The target is a two-component system response regulator from the Terrabacteria group.

Target sequence: MNDPTRGLVHVALVDDHRLFREGLATLLSTVPTMRVVAHAARPSDVLDSPEARAIDVLLLDVELDGPPARTTIAALRRTHPAIAVVILTMHRDAVLQRSLLEAGARDFLTKDTPFQELCARIAAAADPRSSPPSLRSAPPGAARTTLSPREQEVLRLVAAALTNTEIAAELHIAPGTAKRHVFNIFRKLDVSSRIAAVDSARRLGILR

Starting antibody Fv: VH: EVTLKESGPALVKPTQTLTLTCTFSGFSSSTIIQGLGWIRQPPGKALEWLANIYLNDVKIYNPSLKNRLTISKDTSKNQVVLTMTNMDPVDTATYYCARYSFYLLDVWGQGTMVTVSS VL: DIQMTQSPSSLSASVGDRVTITCLASEDIKILLAWYQQKPGKAPKLLIYAASSLQSGVPSRFSGSGSGTDYTLTISSLQPEDFATYYCQQQNKLPETFGGGTKVEIK

A model of the two together, with the target as the first chain:
Amino acid sequence: MNDPTRGLVHVALVDDHRLFREGLATLLSTVPTMRVVAHAARPSDVLDSPEARAIDVLLLDVELDGPPARTTIAALRRTHPAIAVVILTMHRDAVLQRSLLEAGARDFLTKDTPFQELCARIAAAADPRSSPPSLRSAPPGAARTTLSPREQEVLRLVAAALTNTEIAAELHIAPGTAKRHVFNIFRKLDVSSRIAAVDSARRLGILR
Amino acid sequence: EVTLKESGPALVKPTQTLTLTCTFSGFSSSTIIQGLGWIRQPPGKALEWLANIYLNDVKIYNPSLKNRLTISKDTSKNQVVLTMTNMDPVDTATYYCARYSFYLLDVWGQGTMVTVSS
Amino acid sequence: DIQMTQSPSSLSASVGDRVTITCLASEDIKILLAWYQQKPGKAPKLLIYAASSLQSGVPSRFSGSGSGTDYTLTISSLQPEDFATYYCQQQNKLPETFGGGTKVEIK
């Protein structure tokens, strides 16, 4: 076990699920090599706190129907570049994982990660010389199997600059269904615009 | 509101073992005690951290005193116990227990004075 | 261990004076510094955490500032109840070490 005179890893947690957030913060606070210095439902409440300057690692929840985590990561890189962002999410999603790691997240974990592994990955994220374990390339099929075959068809048509109505006509589906597919693609790529979706998909190898 | 009270002997002879108990009360589900620490203060001197115990029974000790200290808890009695072996007159101090709320020592007991002399 | 040097070791001031107490850490403590007030025969009371954040119930005449290794506690208008010894504590690394204290005496 670590020497108590070694430096502590200062951890902050952002998660809007209060019971999970409070339970995890309590559990992490009992780890002798770590300190939870802030936790809140919203990133701004942590980042506006006085402790923000002391944070080494931010555990950031990603909700599929919430605002894009890429925005939070980008803001942190400008304003708090010393903070290592570790994503902690309910969803195992290789496309989302690659997207957020490319945006600058240090690591990507699911909430079912065993507690001892979570602690080890937090410690590794705090070391600026560590390579994130999650940066290994996904198998070529894994990224594409995260988007459904229909979503991949829709994405190709988005890249060809078709409107939702034109996509619906091309695929012989209702316009509302096409819109839903575009929304799901944006959520899975963690983007908020068609241009960003195409750019992200090209970087991830989903599109050519 | 959580309160803490230290108890133990006021006088200990050199080489004896000191046992101190911190009893906490006013506990509620909204005031979970994540950790409890022992801190001492020799007369007229600075405070010195001794040991922590956490809810999950993890224990850490001041390295300079590690071989002399043992901390334990009895959750059925709402108590934390500190044992310090081989007491010496330099260990004469007021001993406090204090609650951690995350990293903050925000609730302190009143302290108990322990004099070590023959 | 991180050494915490407080100055002055004691001071005398009148009610209404502005009082400043300094705390120097032997290395960067990343604003993880607390200030405590201790009255004779009493336990320490947390006043300020994270260098500048006021603990609940603490009067606004108390303020803290600083970063890196240099930190300051200020009492903007000293009151008779502020007669006490003040301690800083770093919370960046274990063992969490305290300053030697500053005794504030009121005439």
């Amino acid at each position: 076990m670590n020497d108590p005179t070694r430096g502590l890893v200062h951890v902050a947690l952002v998660d809007d699920h209060r019971l999970f957030r409070e339970g995890l913060a309590t559990l992490l606070s009992t780890v002798p090599t770590m300190r939870v210095v802030a936790h809140a439902a919203r990133p701004s409440d942590v980042l506006d706190s006085p402790e923000a300057r002391a944070i080494d690692v931010l555990l950031l929840d990603v909700e599929l129907d919430g605002p894009p985590a890429r925005t939070t990561i980008a803001a942190l890189r400008r304003t708090h570049p010393a903070i290592a962002v570790v994503i902690l999410t309910m969803h195992r999603d290789a496309v989302l994982q690659r997207s957020l790691l490319e945006a600058g997240a240090r690591d990507f974990l699911t909430k079912d990660t065993p507690f001892q592994e979570l602690c080890a990955r937090i410690a590794a994220a705090a070391d600026p010389r560590s390579s994130p374990p999650s940066l290994r390339s996904a198998p070529p099929g894994a990224a594409r199997t995260t988007l459904s075959p229909r979503e991949q068809e829709v994405l190709r048509l988005v890249a060809a600059a078709l409107t939702n109505t034109e996509i619906a006509a091309e695929l012989h589906i209702a316009p509302g269904t096409a819109k839903r597919h575009v929304f799901n693609i944006f959520r899975k790529l963690d983007v908020s615009s068609r241009i960003a979706a195409v750019d992200s998909a090209r970087r991830l190898g989903i599109l050519r | 509101e959580v309160t803490l009270k230290e108890s133990g002997p006021a006088l200990v002879k050199p080489t004896q073992t000191l046992t101190l108990t911190c009893t906490f009360s006013g506990f509620s589900s909204s005031t979970i005690i994540q950790g409890l620490g022992w801190i001492r203060q020799p007369p007229g001197k600075a405070l010195e951290w001794l040991a922590n115990i956490y809810l999950n029974d993890v224990k850490i000790y001041n390295p300079s005193l590690k071989n002399r200290l043992t901390i334990s808890k009895d959750t059925s009695k709402n108590q934390v116990v500190l044992t310090m072996t081989n007491m010496d007159p330099v260990d004469t101090a007021t001993y406090y227990c204090a609650r951690y709320s995350f990293y903050l020592l925000d609730v302190w007991g009143q302290g108990t004075m322990v004099t070590v002399s023959s | 261990d991180i050494q915490m040097t407080q100055s002055p070791s004691s001071l005398s001031a009148s009610v209404g004076d502005r009082v400043t107490i300094t705390c120097l850490a032997s290395e960067d403590i990343k604003i993880l510094l607390a200030w405590y007030q201790q009255k004779p025969g009493k336990a320490p009371k947390l006043l300020i955490y994270a260098a500048s954040s006021l603990q609940s119930g603490v009067p606004s005449r108390f303020s803290g500032s600083g970063s890196g290794t240099d930190y300051t506690l200020t009492i903007s208008s000293l009151q008779p109840e502020d007669f006490a010894t003040y301690y800083c504590q770093q919370q960046n690394k274990l063992p969490e070490t305290f300053g030697g204290g500053t005794k504030v005496e009121i005439k």

All structures and binding effects here are computed rather than measured, and may be mistaken.

## Round 1: VH Y103P

VH Y103P, in CDR-H3 (numbering each chain sequentially), ranks lower than the start, which remains the incumbent. The tyrosine lies against target R35 and V37 and hydrogen-bonds to target E51. Proline has neither its reach nor its hydroxyl, which may be why the variant cannot be placed reliably on the target.

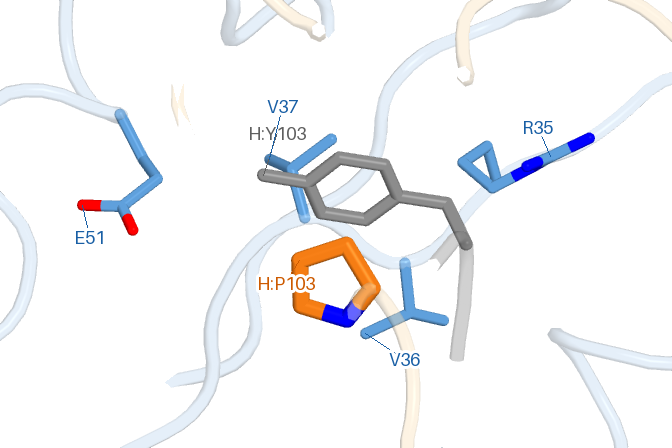
VH Y103P, with the old side chain in gray, the new one in orange, and target R35, V36, V37 and E51 in blue. Each close-up shows one of several predicted models, with close polar atoms joined by dashes; a bond that most other predictions lack is treated as absent in the text.

## Round 2: VH I60V

With VH I60V in CDR-H2, predicted affinity increases. Valine is one carbon smaller, but both side chains touch P32 in a target loop, so the contacts do not explain the gain. The variant becomes the incumbent.

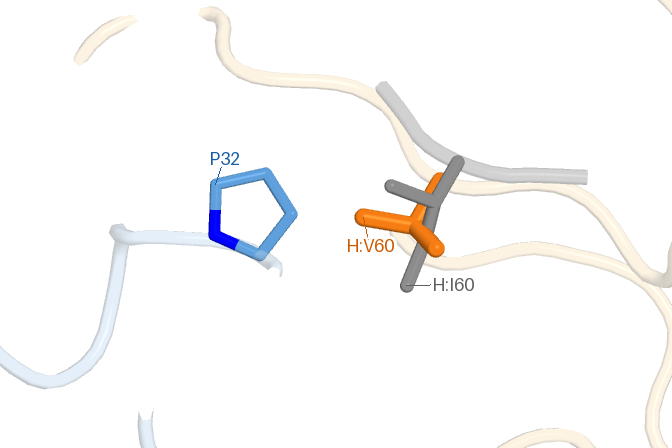
VH I60V beside target P32.

## Round 3: VH Y103F + VL N92Y + VL L94E

Combining VH Y103F with VL N92Y + L94E in CDR-L3 gives a large predicted loss, and no dependable complex emerges. Phenylalanine lacks the hydroxyl that bonds to target E51, while glutamate puts a charge where VL L94 meets the hydrophobic target L8. Either could hurt, as could the bulk added at VL 92, whose backbone bonds to target H10 in the incumbent.

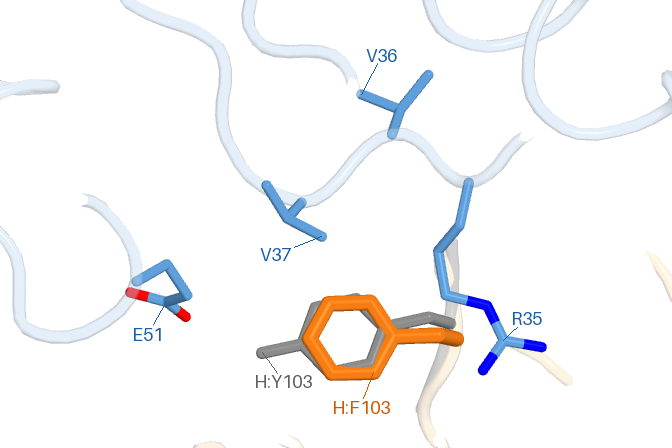
VH Y103F overlaid on the incumbent's pose, with target R35, V36, V37 and E51.

## Round 4: VL K30R + S52I

VL K30R + S52I is predicted to boost binding, and both substitutions carry forward. In CDR-L1, arginine keeps the lysine's salt bridge to target D56 and trades contact with target A54 for packing and a hydrogen bond at target H10. In CDR-L2, isoleucine rests on target P50, a nonpolar helix residue that serine only grazes. Either change may outweigh the contacts lost between VL A50 and target P50 and between VL L94 and target L8.

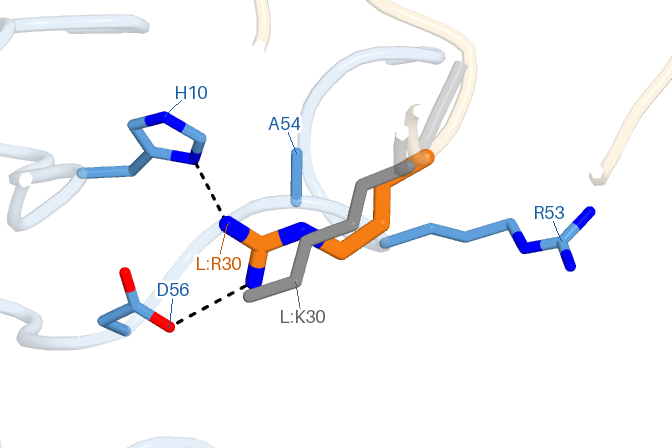
VL K30R among target H10, R53, A54 and D56.

## Round 5: VH G35E + VH N56H + VL N92R

VH G35E + N56H with VL N92R ranks far higher and becomes the incumbent. In CDR-H1, where glycine makes no steady contact, glutamate forms a salt bridge to target R35, a strand residue that also pairs with VL E96. In CDR-H2, histidine keeps the asparagine's packing on target T30 but not its hydrogen bond. VL 92 only skims the target before and after.

Elsewhere, VH Q34 and L55 gain contact with target T30, and VH Y54 with target P32. VL L32 leaves target V37, and VL Q91 loses its backbone bond to target R35. The new charge pair is a plausible source of the gain, but the three substitutions cannot be credited separately.

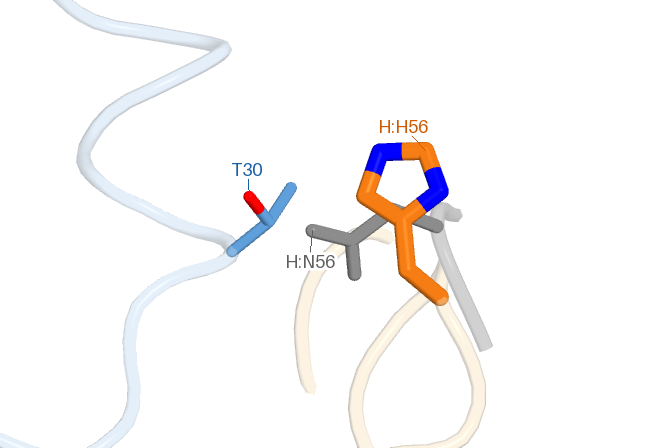
VH N56H next to target T30.

## Round 6: VH Y61K + VH Y103L + VL E96D

Predicted affinity decreases sharply with VH Y61K + Y103L and VL E96D, and the binding geometry becomes uncertain. Leucine cannot reproduce the tyrosine's bond to target E51, and the shorter aspartate may struggle to keep the salt bridge to target R35. VH Y61 only brushes target P4, making it a less obvious suspect.

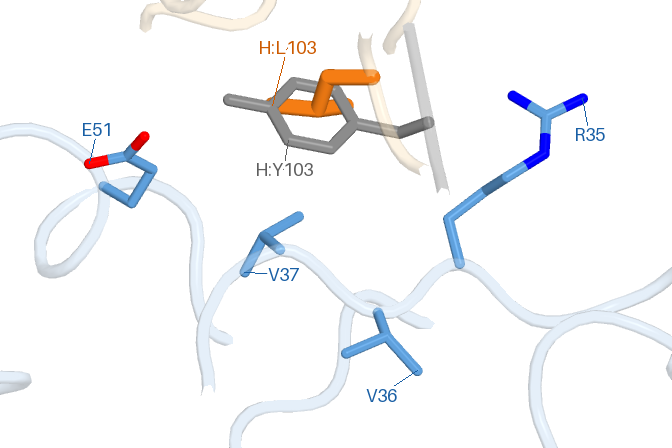
VH Y103L superimposed on the incumbent's pose, near target R35, V36, V37 and E51.

## Round 7: VH H56S + VL R30L + VL Q91Y

VH H56S with VL R30L + Q91Y ranks far lower. Without a trustworthy model of this complex, the old contacts are the only guide. Leucine removes the charge that pairs with target D56, serine offers less surface to target T30, and tyrosine may crowd the spot where the VL Q91 backbone bonds to target H10.

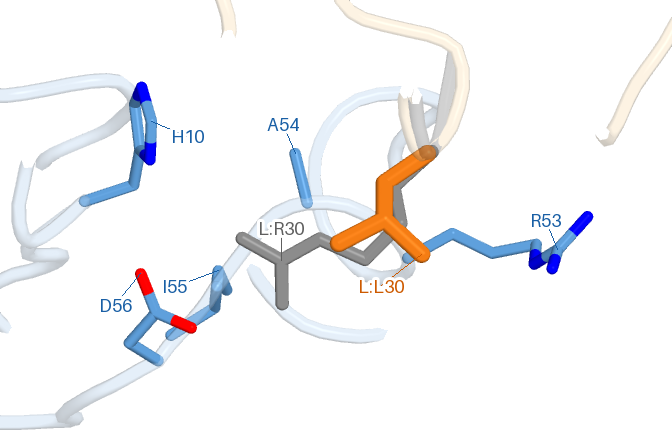
VL R30L placed on the incumbent's pose, with target H10, R53, A54, I55 and D56.

## Round 8: VH E35R + VL I31S

VH E35R + VL I31S is predicted to diminish binding greatly. The salt bridge to target R35 gives way to two neighboring positive charges, which probably repel. In CDR-L1, isoleucine covers target R53 and A54, whereas serine hardly reaches R53, so both substitutions may contribute. VH Q34 also parts from target S29 and VH Y100 from target R35. A new salt bridge from VL R92 to target D56 does not rescue the variant.

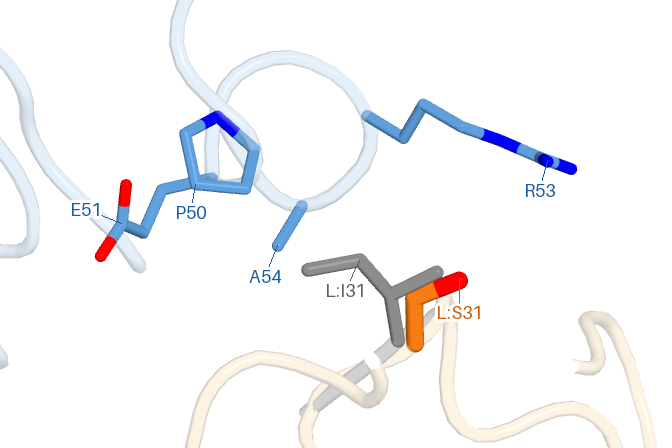
VL I31S facing target P50, E51, R53 and A54.

## Round 9: VL R92Y

VL R92Y brings a predicted loss. Arginine only grazes target L8 and H10, while tyrosine leans on H10 and makes a backbone hydrogen bond to it. VH P63 and VL L94 also pick up target T5. However, VL Q91 loses its own bond to target H10, and VL I31 loses target A54. The new contacts may thus come at the expense of more useful ones.

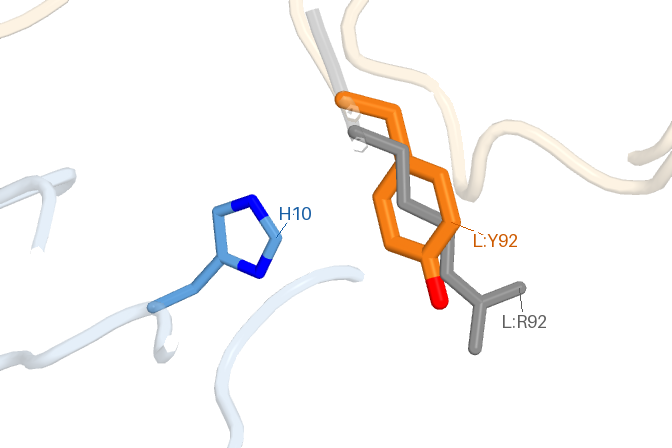
VL R92Y beside target H10.

## Round 10: VL R30S

VL R30S ranks lower than the incumbent. There, arginine contacts target A54 and pairs with target D56, but the short, neutral serine scarcely reaches target R53 and A54. VL R92 takes over the salt bridge and engages target H10, which apparently does not make up for the loss at VL 30.

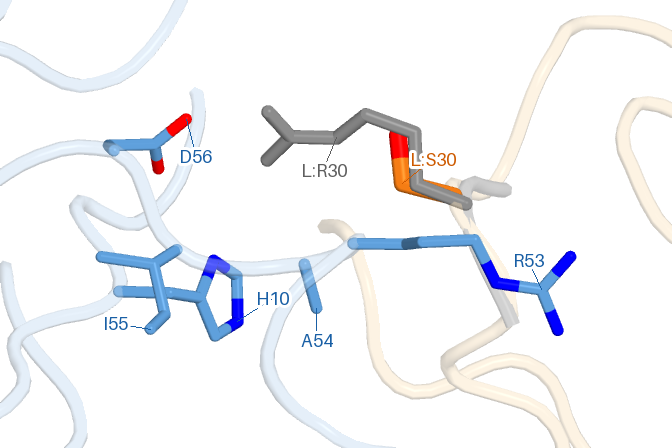
VL R30S with target H10, R53, A54, I55 and D56.

## Round 11: VH Y54S + F102Q

A large predicted loss follows VH Y54S + F102Q. The CDR-H2 tyrosine spans target T30 and P32, and the CDR-H3 phenylalanine sits against target A25, V36 and H39. Their smaller, polar replacements make only glancing contact. Lost aromatic packing is the likely cause, though each ring's share is unknown.

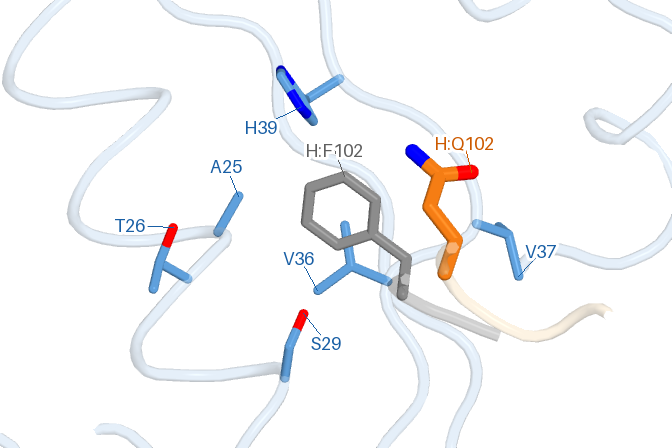
VH F102Q amid target A25, T26, S29, V36, V37 and H39.

## Round 12: VH Y103W

With VH Y103W, predicted affinity decreases steeply. Tryptophan still lies against target R35 and V37, but the hydrogen bond to target E51 is gone, and VH Y100 loses contact with target R35. An aromatic ring alone seems insufficient: tyrosine's size, its hydroxyl or both probably matter.

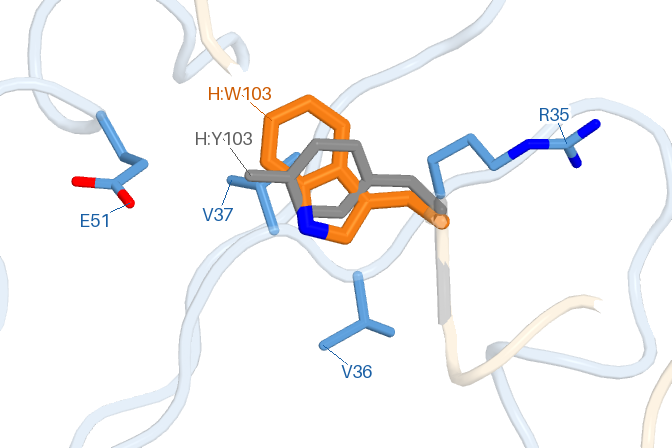
VH Y103W near target R35, V36, V37 and E51.

## Round 13: VH Y103L

On its own, VH Y103L ranks far lower and yields no reliable binding mode. Leucine is hydrophobic, but offers no flat ring to target R35 and V37 and no hydrogen bond to target E51. This substitution could suffice to explain round 6, although that does not show its companions there to be harmless.

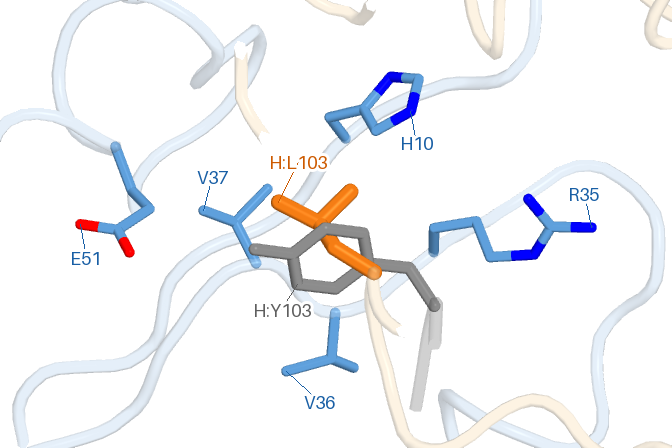
VH Y103L with target H10, R35, V36, V37 and E51.

## Round 14: VH V60F + VL Y49N + VL R92T

VH V60F with VL Y49N + R92T is predicted to diminish binding substantially, and its placement is unresolved. In the incumbent, VH V60 touches target P4, where phenylalanine may be too bulky. Framework residue VL Y49 only skims target E51, as VL R92 does target L8 and H10, so the contacts identify no clear cause.

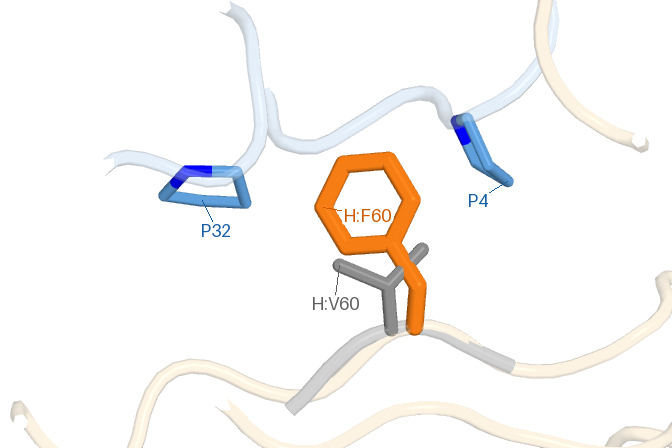
VH V60F laid over the incumbent's pose, with target P4 and P32.

## What the predictions favor

The best design is the round 5 variant, which ranks far higher than the start and has a confidently modelled interface. It carries VH G35E + N56H + I60V and VL K30R + S52I + N92R.

Final sequence: VH: EVTLKESGPALVKPTQTLTLTCTFSGFSSSTIIQELGWIRQPPGKALEWLANIYLHDVKVYNPSLKNRLTISKDTSKNQVVLTMTNMDPVDTATYYCARYSFYLLDVWGQGTMVTVSS VL: DIQMTQSPSSLSASVGDRVTITCLASEDIRILLAWYQQKPGKAPKLLIYAAISLQSGVPSRFSGSGSGTDYTLTISSLQPEDFATYYCQQQRKLPETFGGGTKVEIK

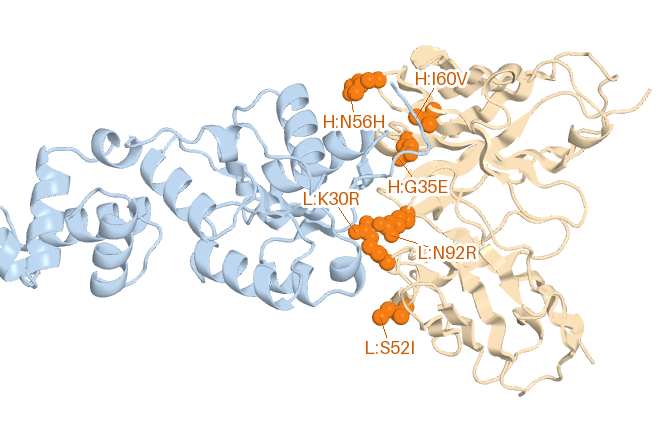
The final complex, with the target in pale blue, the binder in pale orange, and side chains that differ from the start as orange spheres.

The predictions favor complementary charges: glutamates at VH 35 and VL 96 for target R35, and a long, positive side chain at VL 30 for target D56. At VH 103 they favor tyrosine, which combines packing on target R35 and V37 with a hydrogen bond to target E51.

Around these positions, the preferred design has aromatic rings at VH 54 and 102, isoleucines at VL 31 and 52 against the target's helical P50 to A54 stretch, and a compact valine at VH 60. Apart from VH 103, VL 30 and valine over isoleucine at VH 60, these preferences rest on combined substitutions and are less certain.

The predictions argue against replacing VH Y103, placing positive charge beside target R35, removing the charge at VL 30, or exchanging broad packing side chains for small polar ones.